The binder covered a largely hydrophobic surface of a RelE/ParE family type II toxin from Sphingobacteriaceae, formed by two helices and a neighbouring strand and rimmed with charged residues. The structures and outcomes described here are predictions, with no binding measurements behind them.

Target: MAKRRLVISRSAYLDIDRIVEFNNTRNQSDTYSKKIIKGLFSYFNVLIVNPNIGIKTNDPKVLLLVWDLFYILYEVSNNLIIILSIYHQKENLKR

Starting binder, an 84-residue minibinder: SLEEILEDALEEALEEVKEGKIDPEDLKNFIFAFASFYGAIDFDELADELDGDLVAALREYAKRSKDPPPAWIQLAIKYAEELQ

This is the structural model for those sequences.
């Protein structure tokens, strides 16, 4: 039985909500948003098995997973993966 | 809404588990990930104390929450019980 768990931070949950609302409005449909959620389902389970597949960032505890056009920032500890934020590559998140 | 999409994803995932297309453990992991939003530290501790029993953890989380759990959490409990 896997002992590692994955949790979604409040910030990451709000990021997902924002992405869903943006695409639902733009597409006048929730079809793409459903695909996004299905992809998250798949990749979260991949991270639970292989937490270190992400790209190193400047913070040694924070990794970046690139999926489709999305960046997923997450933190890894001994037994816990925390999804910190999720954003689209075209979003102006450069600061 | 994200909640409606989560409900749909849970329903689809449960059917895929029944069809043998996905591992029930994968569905548990997904539910834990999204349920943690409402009590990340407490939910993880509850899961450890309850020996990984998903249904027991979800029920205890809902009981300890200051706010009523959202509809998709209630649906997740129902579907997790069907997996047992």
């Amino acid at each position: 039985m896997a002992k590692r768990r994955l949790v979604i931070s409040r910030s990451a949950y709000l990021d997902i909500d924002r992405i869903v609302e943006f695409n639902n409005t733009r597409n006048q449909s929730d079809t793409y948003s459903k695909k996004i959620i299905k992809g998250l389902f798949s990749y979260f389970n991949v991270l639970i098995v292989n937490p270190n597949i992400g790209i190193k960032t400047n913070d040694p505890k924070v990794l970046l997973l690139v999926w489709d056009l999305f960046y997923i920032l997450y933190e890894v500890s001994n037994n816990l993966i925390i999804i910190l934020s999720i954003y689209h590559q075209k979003e102006n998140l450069k600061r | 809404s994200l909640e409606e999409i989560l409900e749909d994803a849970l329903e689809e995932a449960l059917e895929e588990v029944k069809e043998g297309k996905i591992d029930p453990e994968d569905l548990k992991n997904f539910i834990f990930a999204f349920a943690s939003f409402y009590g990340a530290i407490d939910f993880d501790e509850l899961a450890d104390e309850l020996d990984g029993d998903l249904v027991a953890a979800l029920r205890e989380y809902a009981k300890r929450s200051k706010d009523p759990p959202p509809a998709w959490i209630q649906l997740a409990i129902k579907y997790a019980e069907e997996l047992q």

The binder's first helix lay against target Y13, I16, V20 and I37, with salt bridges to K34 and K38. Its second reached target F41 and the strand at L6 to I8, and its third met target R5.

## Round 1: S1→V + L2→E

Binder S1 grazed target V20, E21 and N24, while L2 rested against Y13, I16, D17 and I37. Predicted binding was far weaker, and no reliable complex emerged. A glutamate among hydrophobic groups and beside target D17 was plausibly costly, though the replacements were not separated.

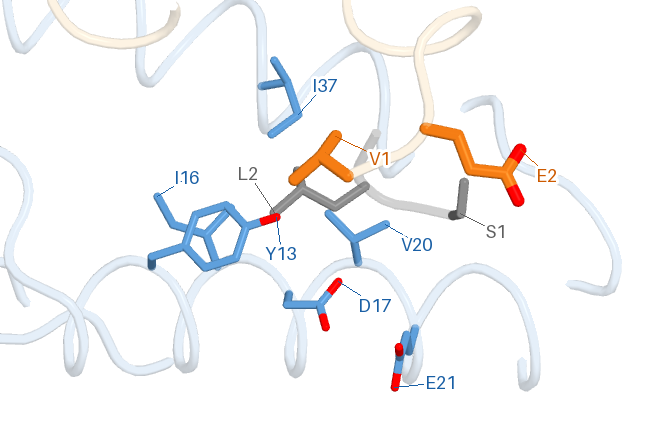
S1→V + L2→E near target Y13, I16, D17 and E21, with old side chains gray, new ones orange and target residues blue. The close-ups each come from a single predicted structure, whose polar contacts are dashed; the text counts only contacts that most of the models share.

## Round 2: A9→V + F37→S

Binder A9 scarcely reached target I37, and F37 lay against R10 and Y13. Predicted affinity rose, making this the working design. V9 met target I37 and K38, and S37 settled against I8 and Y13. Valine may have filled a gap, or serine relieved crowding.

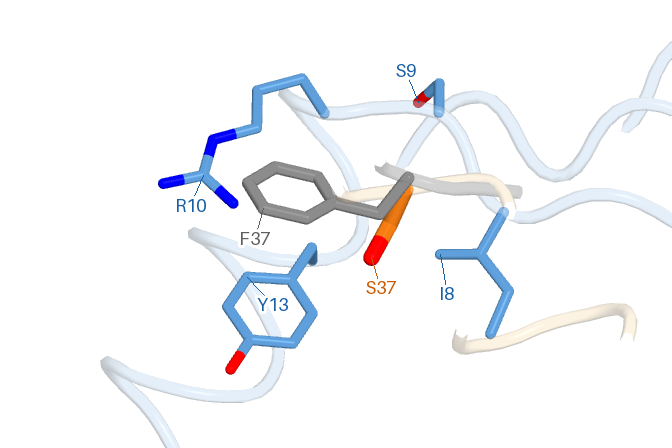
F37→S beside target I8, S9, R10 and Y13.

## Round 3: L2→I + E25→R + F30→Y

Binder L2 occupied its hydrophobic patch, E25 paired with target K3, and F30 covered I37 and F41. The variant was inferior by the score and was dropped. I2 and Y30 both lost target I37, and R25 gave up the salt bridge. Any of these losses could have mattered.

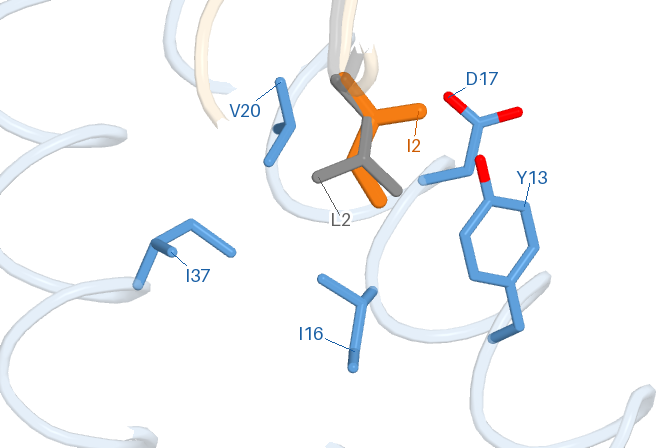
L2→I among target Y13, I16, D17, V20 and I37.

## Round 4: L2→M + E12→P + D26→N

Besides L2, this round altered binder E12, salt-bridged to target K34 and K38, and D26, which touched F41 and N45. Predicted affinity hardly moved, so the working design stayed. M2 kept most of leucine's contacts and N26 matched aspartate's. P12 lost its bridges, suggesting that they contributed little.

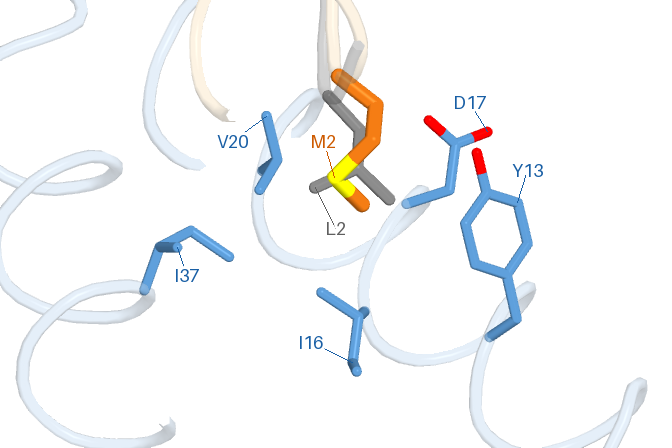
L2→M beside target Y13, I16, D17, V20 and I37.

## Round 5: L2→V + L6→N + A33→E

Along with L2 went binder L6, which brushed target I37, and A33, which nestled against L6 and I8 of the target and made a backbone hydrogen bond to I8. Predicted binding was much weaker, with no dependable pose. Glutamate probably suited alanine's snug, nonpolar site poorly, although the other replacements also removed hydrophobic bulk.

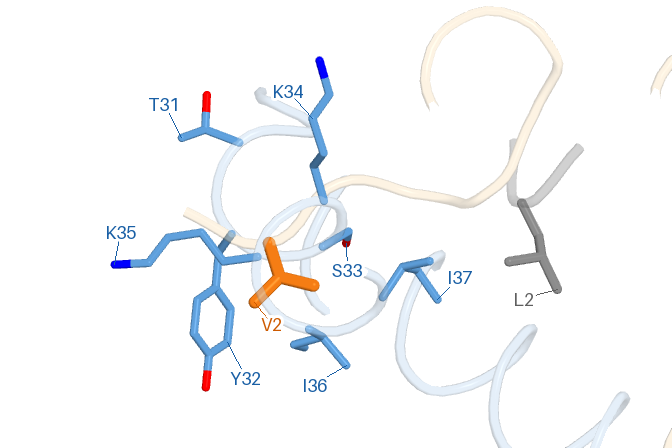
L2→V laid onto the earlier design's pose, with target T31 to I37.

## Round 6: A47→H + I73→V

Binder A47 touched target R5, whereas I73 had no lasting target contact. The score was essentially level, and neither replacement was kept. H47 hydrogen-bonded to target R5, apparently to little benefit.

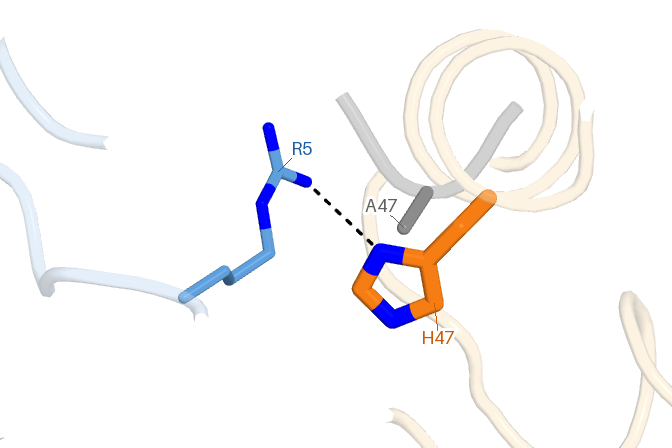
A47→H next to target R5.

## Round 7: D44→I + A47→H

Binder D44 by now only skimmed target R5, V7 and L80, and A47 still touched R5. This pair gave higher predicted affinity and entered the working design. H47 again bonded to target R5, while I44 packed against V7 and L80. Since histidine had made no evident difference in round 6, the likelier cause was isoleucine covering nonpolar side chains that aspartate matched poorly.

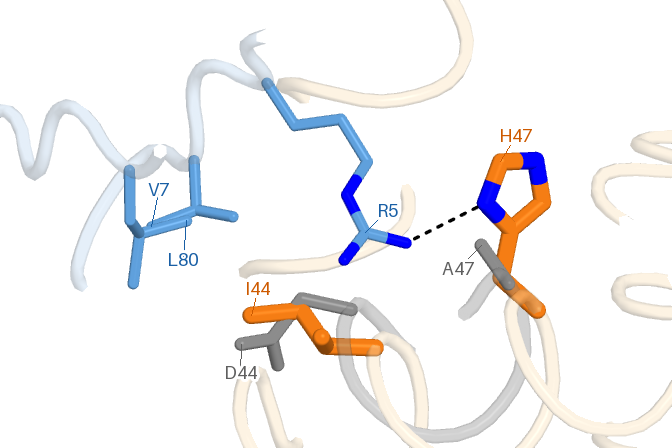
D44→I + A47→H with target R5, V7 and L80.

## Round 8: E12→Q + D26→L

Binder E12 bridged to target K34 and K38, and D26 lay against F41 and N45. Predicted binding was comparable, and the working design stood. Q12 hydrogen-bonded to target K38. L26 kept the hydrogen bond to N45, which came from the backbone and so needed no particular side chain.

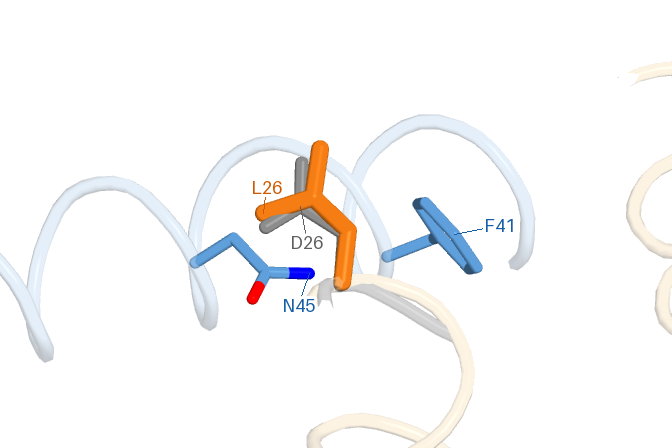
D26→L beside target F41 and N45.

## Round 9: I5→V + N29→D + W72→F

Binder I5 touched target V20, D30, S33, K34 and I37. N29 hydrogen-bonded to target N45 and touched I48, while W72 made no steady contact. The result was superior by the score, and all three were carried forward. V5 retained target S33, K34 and I37, and F72 stayed clear. D29 formed a salt bridge with target K3, a plausible but unisolated source of the gain.

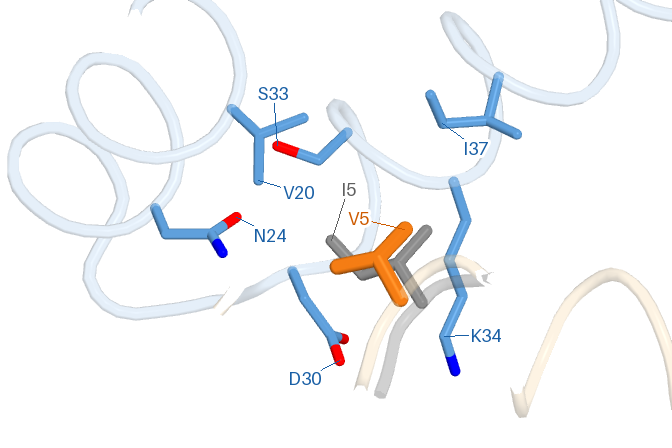
I5→V among target V20, D30, S33, K34 and I37.

## Round 10: E3→S + F30→Y + A40→L

Binder E3 hydrogen-bonded to target Y13, F30 covered I37 and F41, and A40 touched V7. Predicted affinity was lower, so the variant was set aside. S3 lost its bond and L40 its contact. Y30 met target F41 and F44 and bonded to the backbone of I37, evidently too little to compensate.

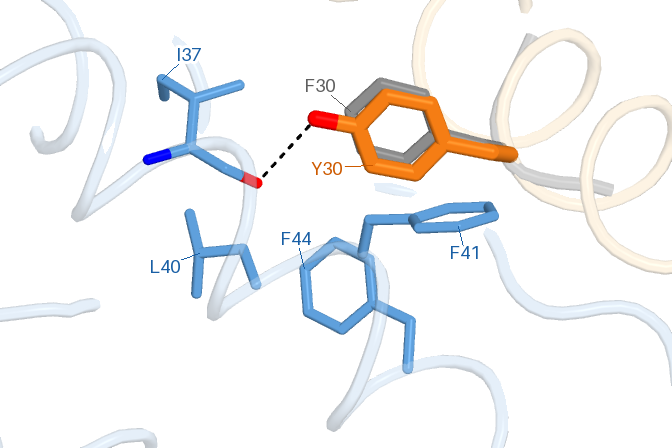
F30→Y near target I37, L40, F41 and F44.

## Round 11: F32→E + A33→I

Binder F32 lay across target R5 and V7, and A33 sat against the strand at L6 and I8. Predicted binding weakened sharply, and the pair was discarded. E32 only grazed target K3. I33 met target I8, F41 and F44 but lost the backbone hydrogen bond. As in round 5, a larger residue at 33 may have disrupted the fit, though losing the aromatic ring could also explain it.

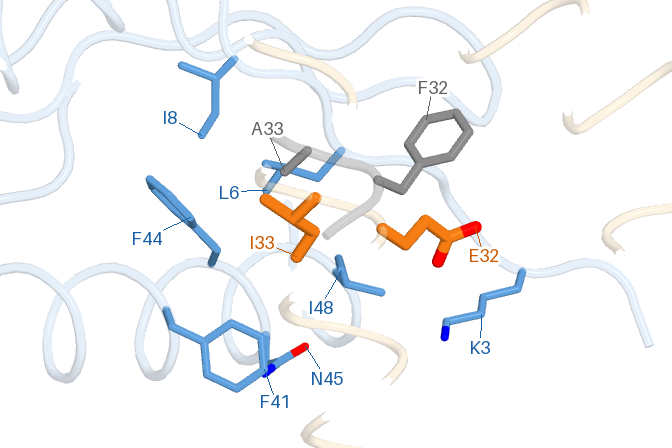
F32→E + A33→I with target K3, L6, I8, F41 and F44.

## Round 12: E12→Q + D26→T + S37→Y

Binder E12 paired with target K38, D26 touched F41 and N45, and S37 met I8 and Y13. The score placed this variant below the working design, which remained. Q12 and T26 kept their partners, but Y37 traded target I8 for R10, resembling the original phenylalanine. Positions 12 and 26 had tolerated change before, so suspicion fell on the ring.

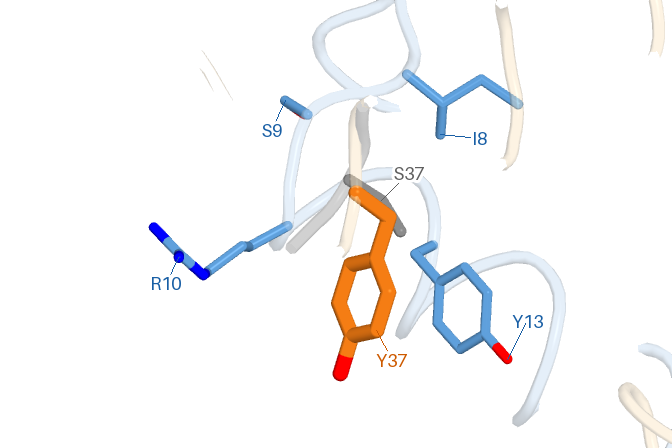
S37→Y beside target I8, S9, R10 and Y13.

## Round 13: I41→D + D42→L + E82→Q

None of these binder residues touched the target consistently. Predicted binding was stronger, and the working design took all three. The new residues also stayed off the interface. Binder S37 gained a hydrogen bond to target R10, but the contacts offered no direct explanation.

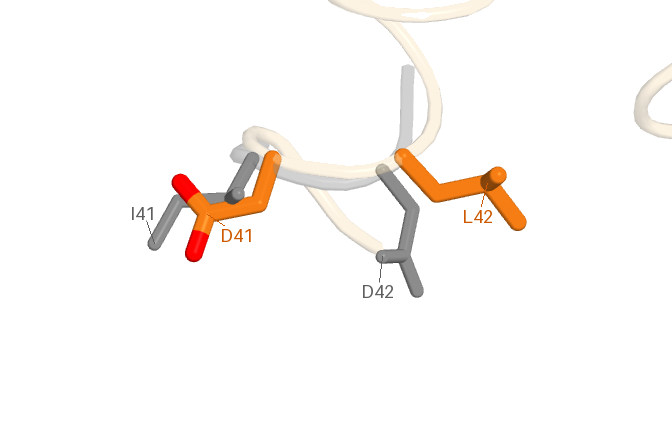
I41→D + D42→L, with no target residue close enough to draw.

## Round 14: L2→M + E12→I + F30→K

Binder L2 touched target Y13, I16 and D17, E12 bridged to K34 and K38, and F30 covered I37 and F41. Predicted affinity was about unchanged, and nothing was adopted. M2 preserved leucine's packing, while I12 hardly reached target K38. K30 lay along target F41 and F44 and hydrogen-bonded to N45, its long hydrocarbon stem perhaps standing in for the ring.

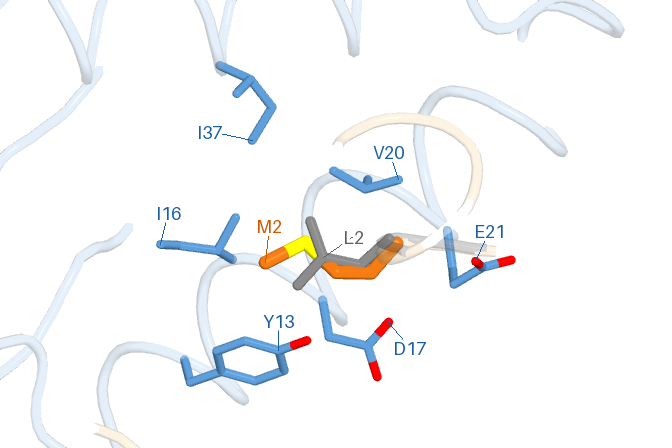
L2→M among target Y13, I16, D17, V20 and E21.

## Round 15: L2→Y + S37→G

Binder L2 held the same patch, and S37 touched target I8 and Y13 and bonded to R10. Predicted affinity fell, leaving the working design in place. Y2 extended to target V20, but G37 largely lost serine's contacts. Glycine may have loosened the helix, or tyrosine may have fitted awkwardly despite its added reach.

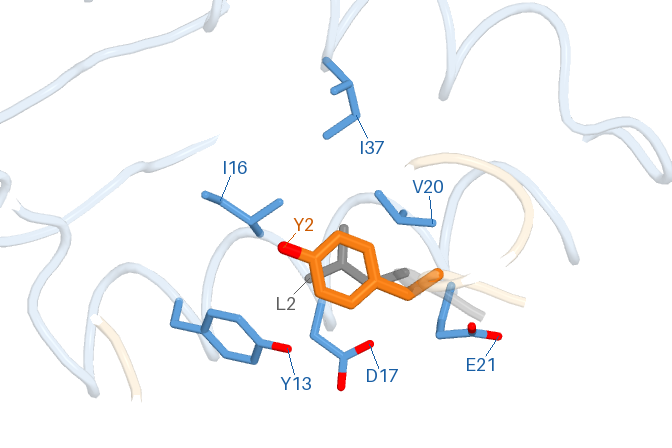
L2→Y near target Y13, I16, D17, V20 and E21.

## Round 16: A13→L + D53→N + A76→L

Binder A13, D53 and A76 all lacked persistent target contacts. The combination proved superior by the score and was kept. L13 reached target F41, while N53 and L76 stayed away from the interface. Fuller burial of that aromatic ring was a reasonable explanation, though indirect effects of the other two remained possible.

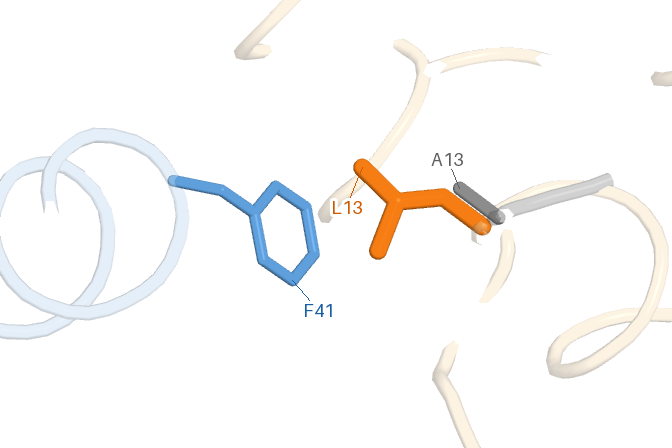
A13→L beside target F41.

## The resulting design

The round 16 design was the best overall, with a confidently modelled interface and far stronger predicted binding than the start. It carried A9→V + F37→S, D44→I + A47→H, I5→V + N29→D + W72→F, I41→D + D42→L + E82→Q and A13→L + D53→N + A76→L.

Final binder: SLEEVLEDVLEELLEEVKEGKIDPEDLKDFIFAFASSYGADLFIELHDELDGNLVAALREYAKRSKDPPPAFIQLLIKYAEQLQ

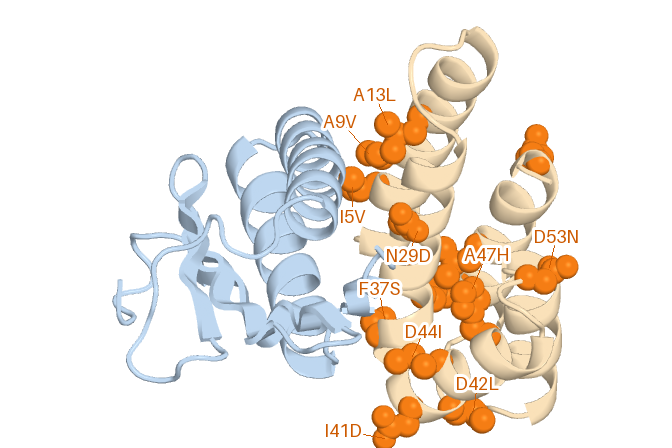
The final complex, with the target pale blue, the binder pale orange and side chains that differ from the start as orange spheres.

## What the target wants

The predictions favored hydrophobic cover along both target helices: leucine or methionine at binder position 2 against Y13 and I16, valines at 5 and 9 along the K34 to K38 stretch, and L13 and F30 around F41. Binder F34 stayed against target I8, Y13 and I16 without being varied. Along the target strand, they favored aromatic F32, small A33 with its backbone bond to I8, serine at 37, and hydrophobic I44 near L80.

At the rim, binder D8, D29 and D48 paired with target K34, K3 and R5, while positions 12 and 26 tolerated varied side chains. The predictions argued against larger or charged residues at 33, charged, beta-branched or aromatic ones at 2, tyrosine at 30, and aromatics or glycine at 37. Because these replacements came in groups, each preference remains an inference.